Biochemist: How does the starting nanobody sit on its target, a DUF4333 domain-containing protein from Sphingomonadales? Both chains are numbered sequentially, with no antibody scheme.

Target: MAALIGCSGGIASATCEDVAARAVEIAASEPIQIRSTADPREIARTPADLRCTASAVLSDERATTLYLRAYDDNGSLMVAYQEHPFD

Starting binder: QVQLQESGGGLVQAGGSLRLSCAASGRIPSNYYEGWFRQAPGKEREFVAAISISGGSTNYADSVKGRFTISRDNAKNTVYLQMNSLKPEDTAVYYCAAFEPGSGRNPSYYWGQGTQVTVSS

Here is the predicted structure of the unmutated complex.
Amino acid sequence: MAALIGCSGGIASATCEDVAARAVEIAASEPIQIRSTADPREIARTPADLRCTASAVLSDERATTLYLRAYDDNGSLMVAYQEHPFD
Amino acid sequence: QVQLQESGGGLVQAGGSLRLSCAASGRIPSNYYEGWFRQAPGKEREFVAAISISGGSTNYADSVKGRFTISRDNAKNTVYLQMNSLKPEDTAVYYCAAFEPGSGRNPSYYWGQGTQVTVSS
Repeated sequence: MAALIGCSGGIASATCEDVAARAVEIAASEPIQIRSTADPREIARTPADLRCTASAVLSDERATTLYLRAYDDNGSLMVAYQEHPFD
Repeated sequence: QVQLQESGGGLVQAGGSLRLSCAASGRIPSNYYEGWFRQAPGKEREFVAAISISGGSTNYADSVKGRFTISRDNAKNTVYLQMNSLKPEDTAVYYCAAFEPGSGRNPSYYWGQGTQVTVSS
């Protein structure tokens, strides 16, 4: 379960910096971790959904672009990430 | 679509060795990893080992480091898990997977059917 990013006001107050930092925390328990992120950028925002990109170096030193998303799931602010855009 | 087929499971005494194989049909995207997960009865599926498609990097769960080795034969499109110094706690169904990095809701996982490994004391 993705933990809440620590912003009062939910999506409206969340930043892509917060979302990227949270993704690093989430990835710590995944088979492939995120060693670092850089240059988080907002690509879309609605009251229910924040979408970002960031440059990342993975735990095996591969550089990639991550697509990141913060969203509300039944009152919980969730973060997800992947290597391709969210639908 | 990618299809994965495991083989090499079986019954082995504690301290013994087995080698699992996972043959893939189709092309796995270059940003994917291949790996092994396992699930014992009544427990959640857990990560065991992963290797990048290039074969340049590997990652292991702490419980298997030093005993298990993952490798890849690119010509055969096949991943291997060499399991040495097996313990009864290694008893599980072992699943081959192909996946890209992402949160646990990422639909990009491909799974094999599983192969049983049983380690007797």

Structural biologist: The structures and binding outcomes are all computational estimates, and none has been measured. Binder Phe37, Phe47 and Phe99 gather around target Pro31. In CDR1, Tyr33 hydrogen-bonds to target Asp60 and Arg62. CDR3 rests Pro101 against target Ile32 and Leu58 and pairs its backbone with that of target Tyr81.

Biochemist: Binder Pro101 also touches target Glu83, while Arg105 has no steady partner. Any binding penalty from Pro101→Glu with Arg105→Tyr?

Structural biologist: Yes, a large predicted penalty, with no reliable placement on the target. Glutamate probably suits neither the hydrophobic patch nor its acidic neighbour, though either substitution could be responsible.

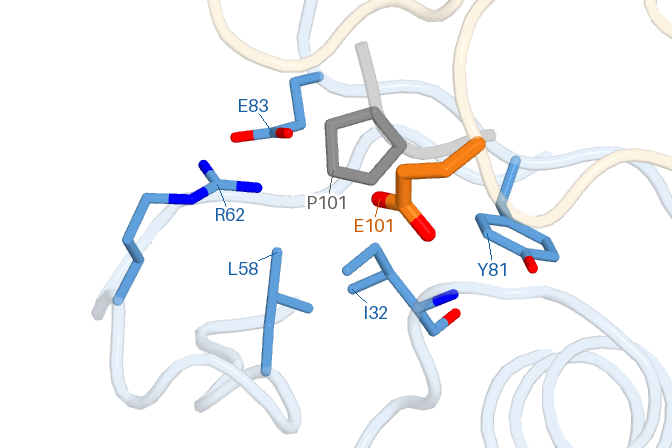
Pro101→Glu near target Ile32, Leu58 and Glu83, with the old side chain gray, the new one orange and target residues blue. In every panel, a dashed line is a polar contact in that particular model; the text counts only contacts that most of the models share.

Biochemist: Binder Ser103 lies against target Tyr81 and makes that backbone hydrogen bond. Is binding lost with Ser103→Ala?

Structural biologist: No, predicted binding is about the same, and the starting design remains the current lead. Alanine keeps both interactions and adds contact with target Glu30, so the hydroxyl seems dispensable.

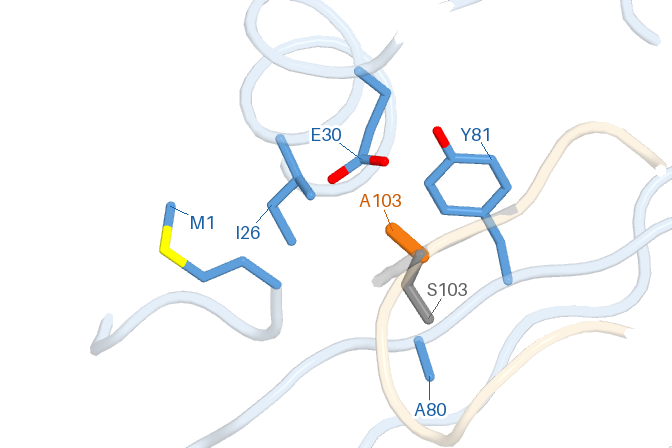
Ser103→Ala near target Glu30 and Tyr81.

Biochemist: Tyr109 in CDR3 only grazes target Pro31. Is the Tyr109→Ser variant predicted to be the better binder?

Structural biologist: No, predicted far worse, without a dependable pose. That slight contact doesn't explain the loss; perhaps the ring supports the loop's shape.

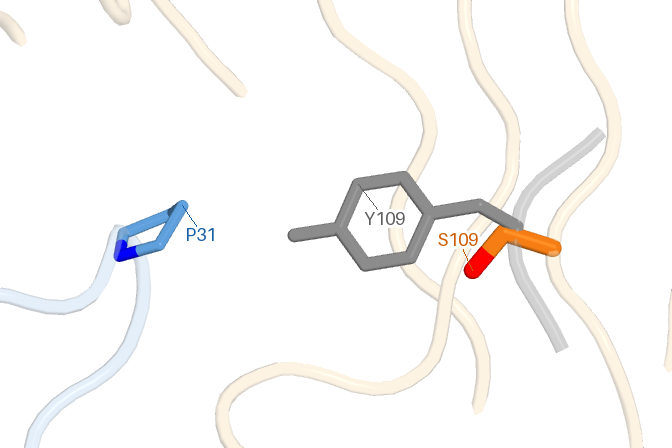
Tyr109→Ser near target Pro31, overlaid on the earlier pose.

Biochemist: Binder Glu100 hydrogen-bonds to target His84 but sits near the like-charged Glu83. Binder Gly102 brushes target Glu30, Tyr81 and Gln82. Does Glu100→Asn with Gly102→Val give the target a stronger partner than the current lead?

Structural biologist: No, a much weaker one in the prediction, and no clear pose emerges. Any relief of repulsion may be outweighed by valine crowding the loop, but the two effects aren't separated.

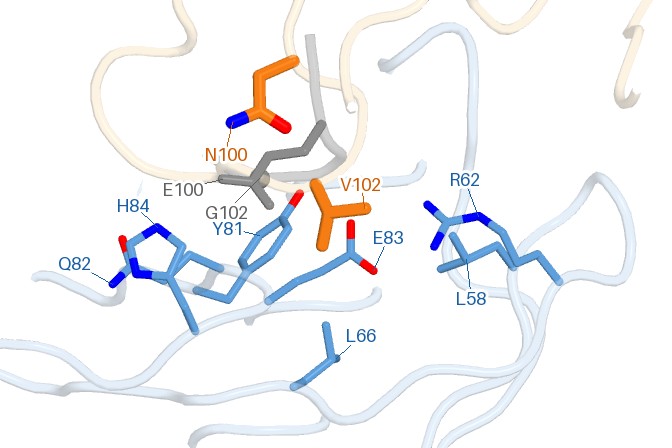
Glu100→Asn and Gly102→Val near target Tyr81, Glu83 and His84.

Biochemist: Asn59 in CDR2 skims target Pro31 and Gln33, and binder Ser103 pairs with target Tyr81. Any penalty from Asn59→Tyr with Ser103→Glu?

Structural biologist: Yes, a heavy computed penalty, leaving the contacts uncertain. The glutamate might be repelled by target Glu30, or the tyrosine might be too bulky.

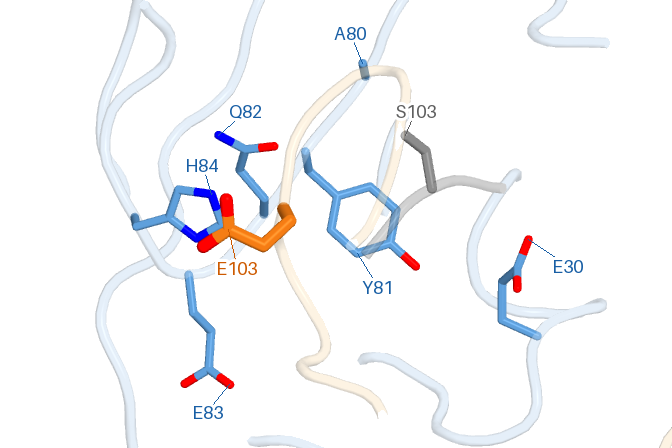
Ser103→Glu near target Glu30 and Tyr81, overlaid on the earlier pose.

Biochemist: Asn31 in CDR1 hydrogen-bonds to target Arg62 and Glu83, while binder Pro101 covers the hydrophobic patch. Is binding lost with Asn31→Glu and Pro101→Gln?

Structural biologist: Yes, predicted binding declines, and the pose is unreliable. An acid near target Glu83 and a polar amide against Ile32 and Leu58 are both plausible costs.

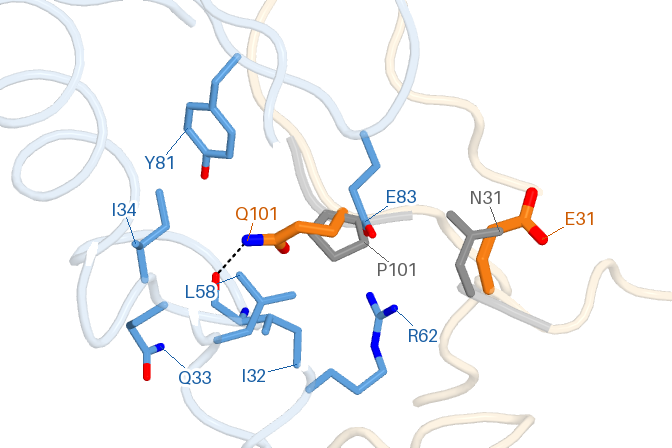
Asn31→Glu and Pro101→Gln near target Ile32, Leu58, Arg62 and Glu83.

Biochemist: Binder Tyr33 leans on target Ile32 and Asp60 and hydrogen-bonds to Asp60 and Arg62. Is Tyr33→Val predicted to bind better?

Structural biologist: No, predicted far worse, with no convincing placement. Valine lacks both the reach and the hydroxyl that this partly charged site appears to need.

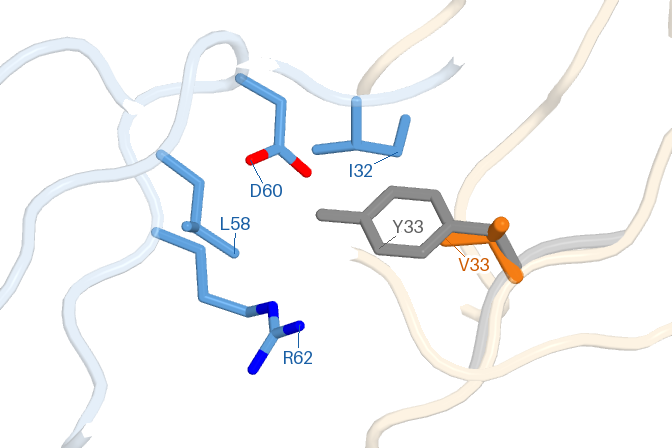
Tyr33→Val near target Ile32, Asp60 and Arg62, overlaid on the earlier pose.

Biochemist: In CDR3, Gly102 lightly touches the target around Tyr81, and Asn106 brushes target Gln82 and His84. Does Gly102→Ile with Asn106→Gly make a stronger partner?

Structural biologist: No, a far weaker one is expected, with no settled pose. Once more a branched residue replaces Gly102, possibly distorting the loop, although the new glycine could also loosen it.

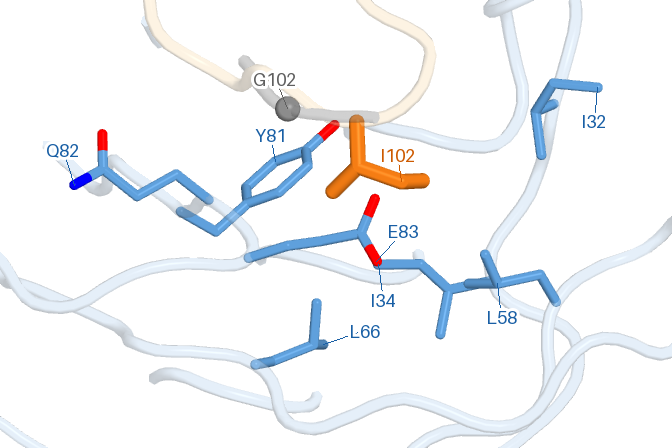
Gly102→Ile near target Tyr81, Gln82 and Glu83.

Biochemist: Phe99 in CDR3 sits against target Pro31. Any penalty from Phe99→Glu?

Structural biologist: Yes, a severe predicted one, and the binder can't be placed with confidence. Proline's nonpolar ring likely favors an aromatic face over a carboxylate, which is costly to remove from water.

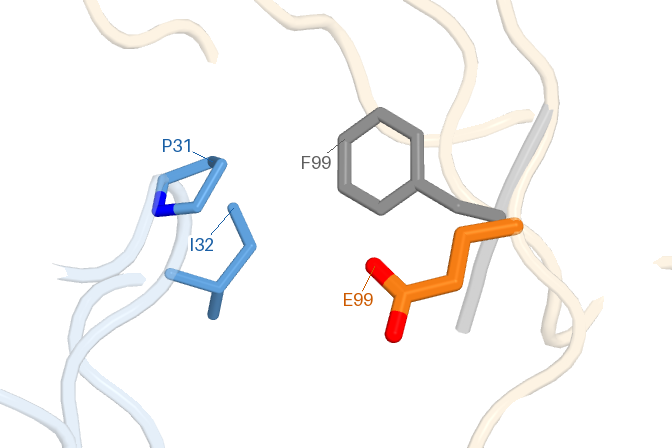
Phe99→Glu near target Pro31 and Ile32, overlaid on the earlier pose.

Biochemist: Binder Ser103 has both packing and a backbone bond with target Tyr81. Is binding lost with Ser103→Gly?

Structural biologist: No, predicted binding rises greatly, and this becomes the current lead. The packing goes, but the backbone bond stays, and binder Gly102 gains its own backbone hydrogen bond to Tyr81. Removing the side chain probably lets the loop settle more favorably against the target's strand.

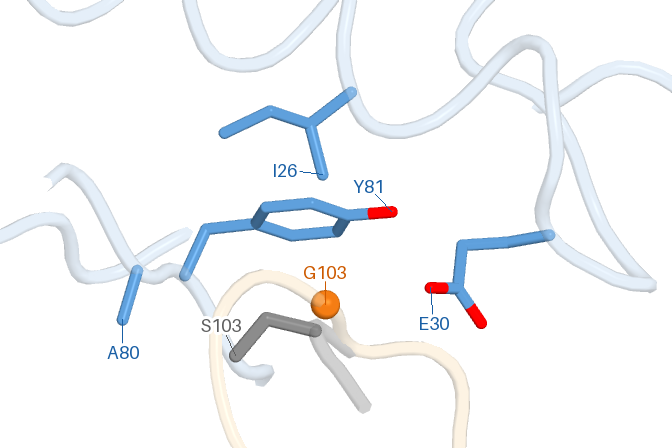
Ser103→Gly near target Ile26, Glu30 and Tyr81.

Biochemist: Binder Gly103 now holds that backbone bond, and Asn31 still bonds to target Arg62 and Glu83. Is Asn31→Asp with Gly103→Ser predicted to be better?

Structural biologist: No, predicted far worse, with no trustworthy pose. Serine undoes the previous gain, and aspartate may add repulsion from target Glu83.

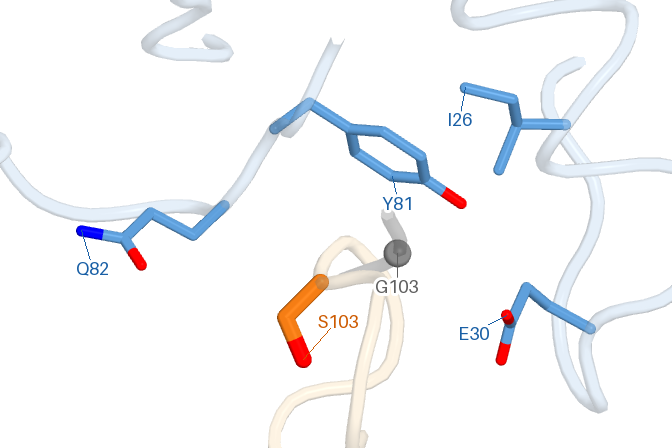
Gly103→Ser near target Glu30 and Tyr81, overlaid on the earlier pose.

Biochemist: Binder Phe99 meets target Pro31, and binder Pro101 meets target Ile32, Leu58 and Glu83. Does Phe99→Trp with Pro101→Leu give a stronger partner?

Structural biologist: Yes, a stronger one as modelled, so both join the current lead. Each keeps its partners, and the larger nonpolar side chains may cover them more fully, though neither can be credited alone. Binder Asn59 now touches target Ile32 and bonds to Pro31's backbone, and binder Tyr33 gains hydrogen bonding to target Arg62. The bonds from binder Asn31 to target Glu83 and binder Ser57 to target Asp60 disappear.

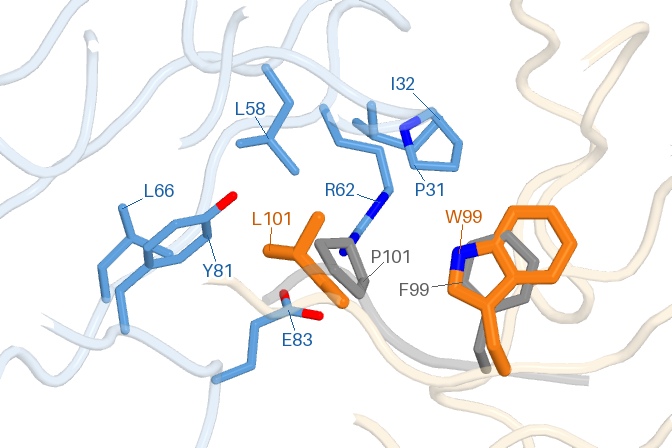
Phe99→Trp and Pro101→Leu near target Pro31, Ile32, Leu58 and Glu83.

Biochemist: Binder Gly103 still pairs with the backbone of target Tyr81. Any penalty from Gly103→Ser alone?

Structural biologist: Yes, a predicted penalty. Serine keeps that bond and adds packing and another hydrogen bond to Tyr81, but binder Arg105 loses a bond to target Gln82. The fit of the whole loop seems to matter more than extra local contacts.

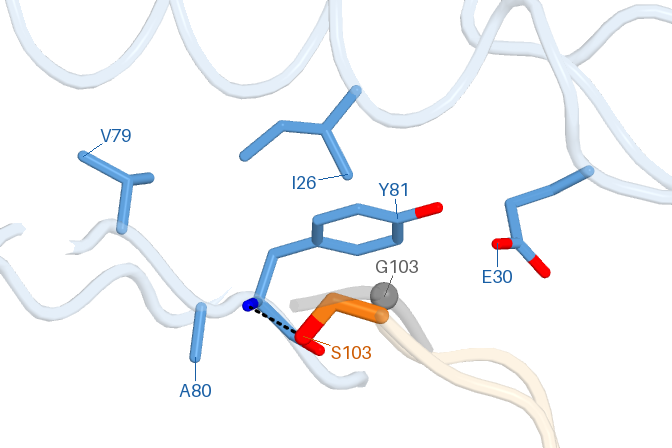
Gly103→Ser near target Val79, Ala80 and Tyr81.

Biochemist: In the current lead, Glu100 only grazes target His84, and Gly102 skims target Glu30, Tyr81 and Gln82. Is binding lost with Glu100→Asp and Gly102→Arg?

Structural biologist: Yes, computed binding falls sharply. Aspartate still grazes His84, and the new arginine lies against target Gln82, while binder Arg105 loses its bond there. One arginine may displace the other, though the shorter acid could contribute.

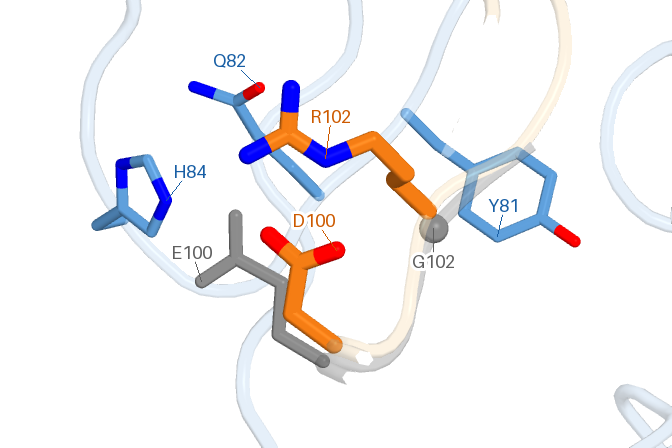
Glu100→Asp and Gly102→Arg near target Tyr81, Gln82 and His84.

Biochemist: In CDR2, Ser52 just reaches target Asp60, and Ser57 rests on target Asp60 and Arg62. Is Ser52→Trp with Ser57→Gly predicted to be the better binder?

Structural biologist: Yes, predicted better, and both are carried forward. Trp52 lies against target Arg62, while Gly57 keeps only faint contact with target Asp60. An indole suits arginine's flat, positive group, and glycine may make room for it, but their separate contributions are unknown.

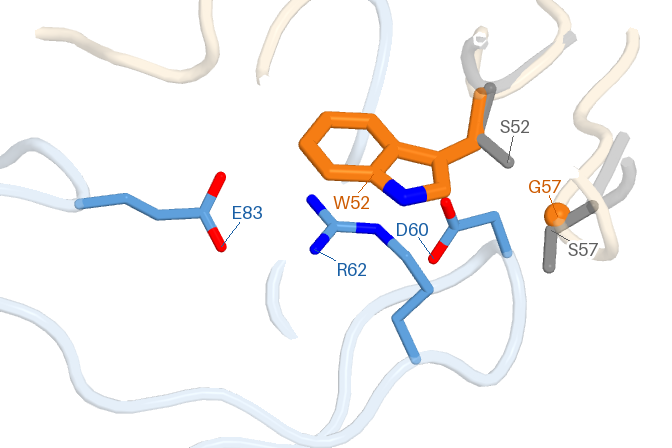
Ser52→Trp and Ser57→Gly near target Asp60 and Arg62.

Biochemist: Binder Tyr33 still spans target Ile32, Asp60 and Arg62. Does Tyr33→Leu give a stronger partner than the current lead?

Structural biologist: No, a much weaker one is predicted, with no reliable pose. Leucine is hydrophobic, but presumably can't make up for the lost ring and hydrogen bonds.

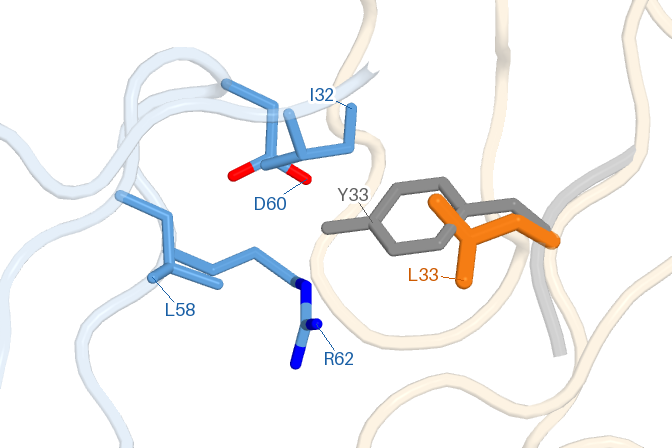
Tyr33→Leu near target Ile32, Asp60 and Arg62, overlaid on the earlier pose.

Biochemist: Binder Tyr33 bonds to target Asp60, which binder Gly57 merely brushes. Any penalty from Tyr33→Leu with Gly57→Tyr?

Structural biologist: Yes, a large modelled penalty, and the placement is uncertain. A tyrosine in CDR2 apparently can't stand in for the one removed from CDR1.

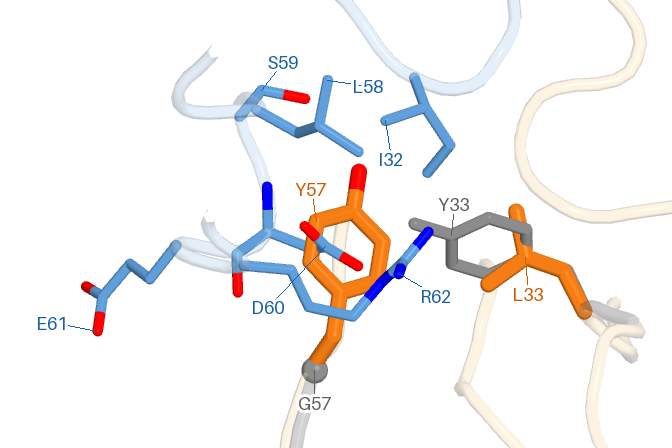
Tyr33→Leu and Gly57→Tyr near target Asp60 and Arg62, overlaid on the earlier pose.

Biochemist: Binder Tyr33 bridges target Asp60 and Arg62, while binder Tyr109 grazes target Pro31. Is binding lost with Tyr33→Gly and Tyr109→Leu?

Structural biologist: Yes, predicted binding drops steeply, without a clear pose. Losing Tyr33's side chain could be enough, though Tyr109 also appears sensitive to replacement.

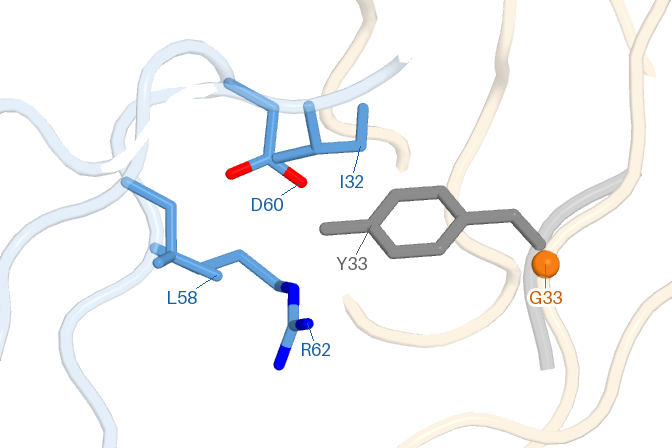
Tyr33→Gly near target Ile32, Asp60 and Arg62, overlaid on the earlier pose.

Biochemist: Binder Tyr33 combines those hydrogen bonds with packing against target Ile32. Is Tyr33→Asn predicted to bind better?

Structural biologist: No, predicted far worse, with no dependable contacts to read. Asparagine can hydrogen-bond, but is probably too short to reach the same partners, and it has no ring to pack.

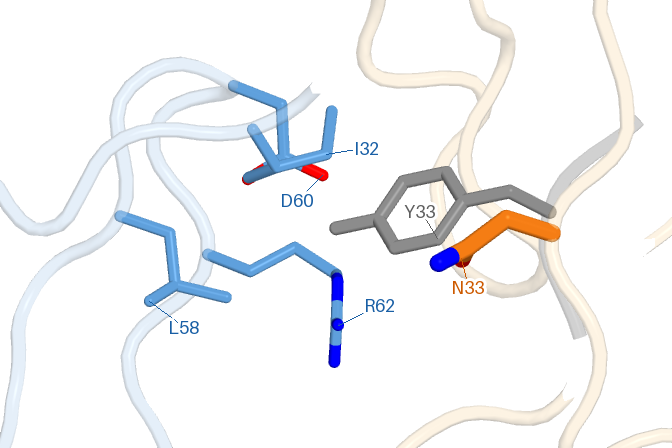
Tyr33→Asn near target Ile32, Asp60 and Arg62, overlaid on the earlier pose.

Biochemist: Which design comes out best overall?

Structural biologist: The one carrying Ser52→Trp, Ser57→Gly, Phe99→Trp, Pro101→Leu and Ser103→Gly. It is predicted to bind far better than the starting design, with a confidently modelled interface.

Final binder: QVQLQESGGGLVQAGGSLRLSCAASGRIPSNYYEGWFRQAPGKEREFVAAIWISGGGTNYADSVKGRFTISRDNAKNTVYLQMNSLKPEDTAVYYCAAWELGGGRNPSYYWGQGTQVTVSS

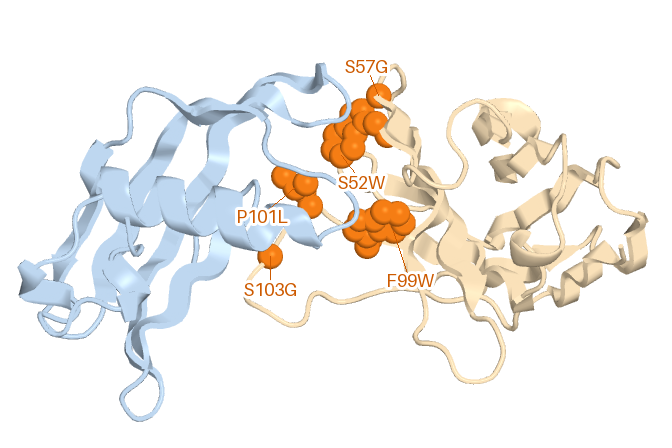
The final complex, with the target pale blue, the binder pale orange and side chains that differ from the start as orange spheres.

Biochemist: What does this target want from a binder?

Structural biologist: The predictions favor nonpolar cover at the centre: binder Phe37, Phe47 and Trp99 around target Pro31, and binder Leu101 over target Ile32 and Leu58. Beside that, they favor tyrosine at binder position 33, packing and bonding at target Asp60 and Arg62, and binder Trp52 against that arginine, accompanied by Gly57.

They also favor glycines at binder positions 102 and 103, whose backbones bond to target Tyr81. Polar side chains complete the interface: binder Asn59 bonds to target Pro31 and Ser59, binder Glu100 to target His84, and binder Arg105 to target Gln82.

They disfavor replacing binder Tyr33, shrinking Tyr109, putting an acid at 99 or restoring serine at 103. Larger residues at 102, polar ones at 101 and acids at 31 or 103 also look unfavorable, though that evidence comes only from paired substitutions.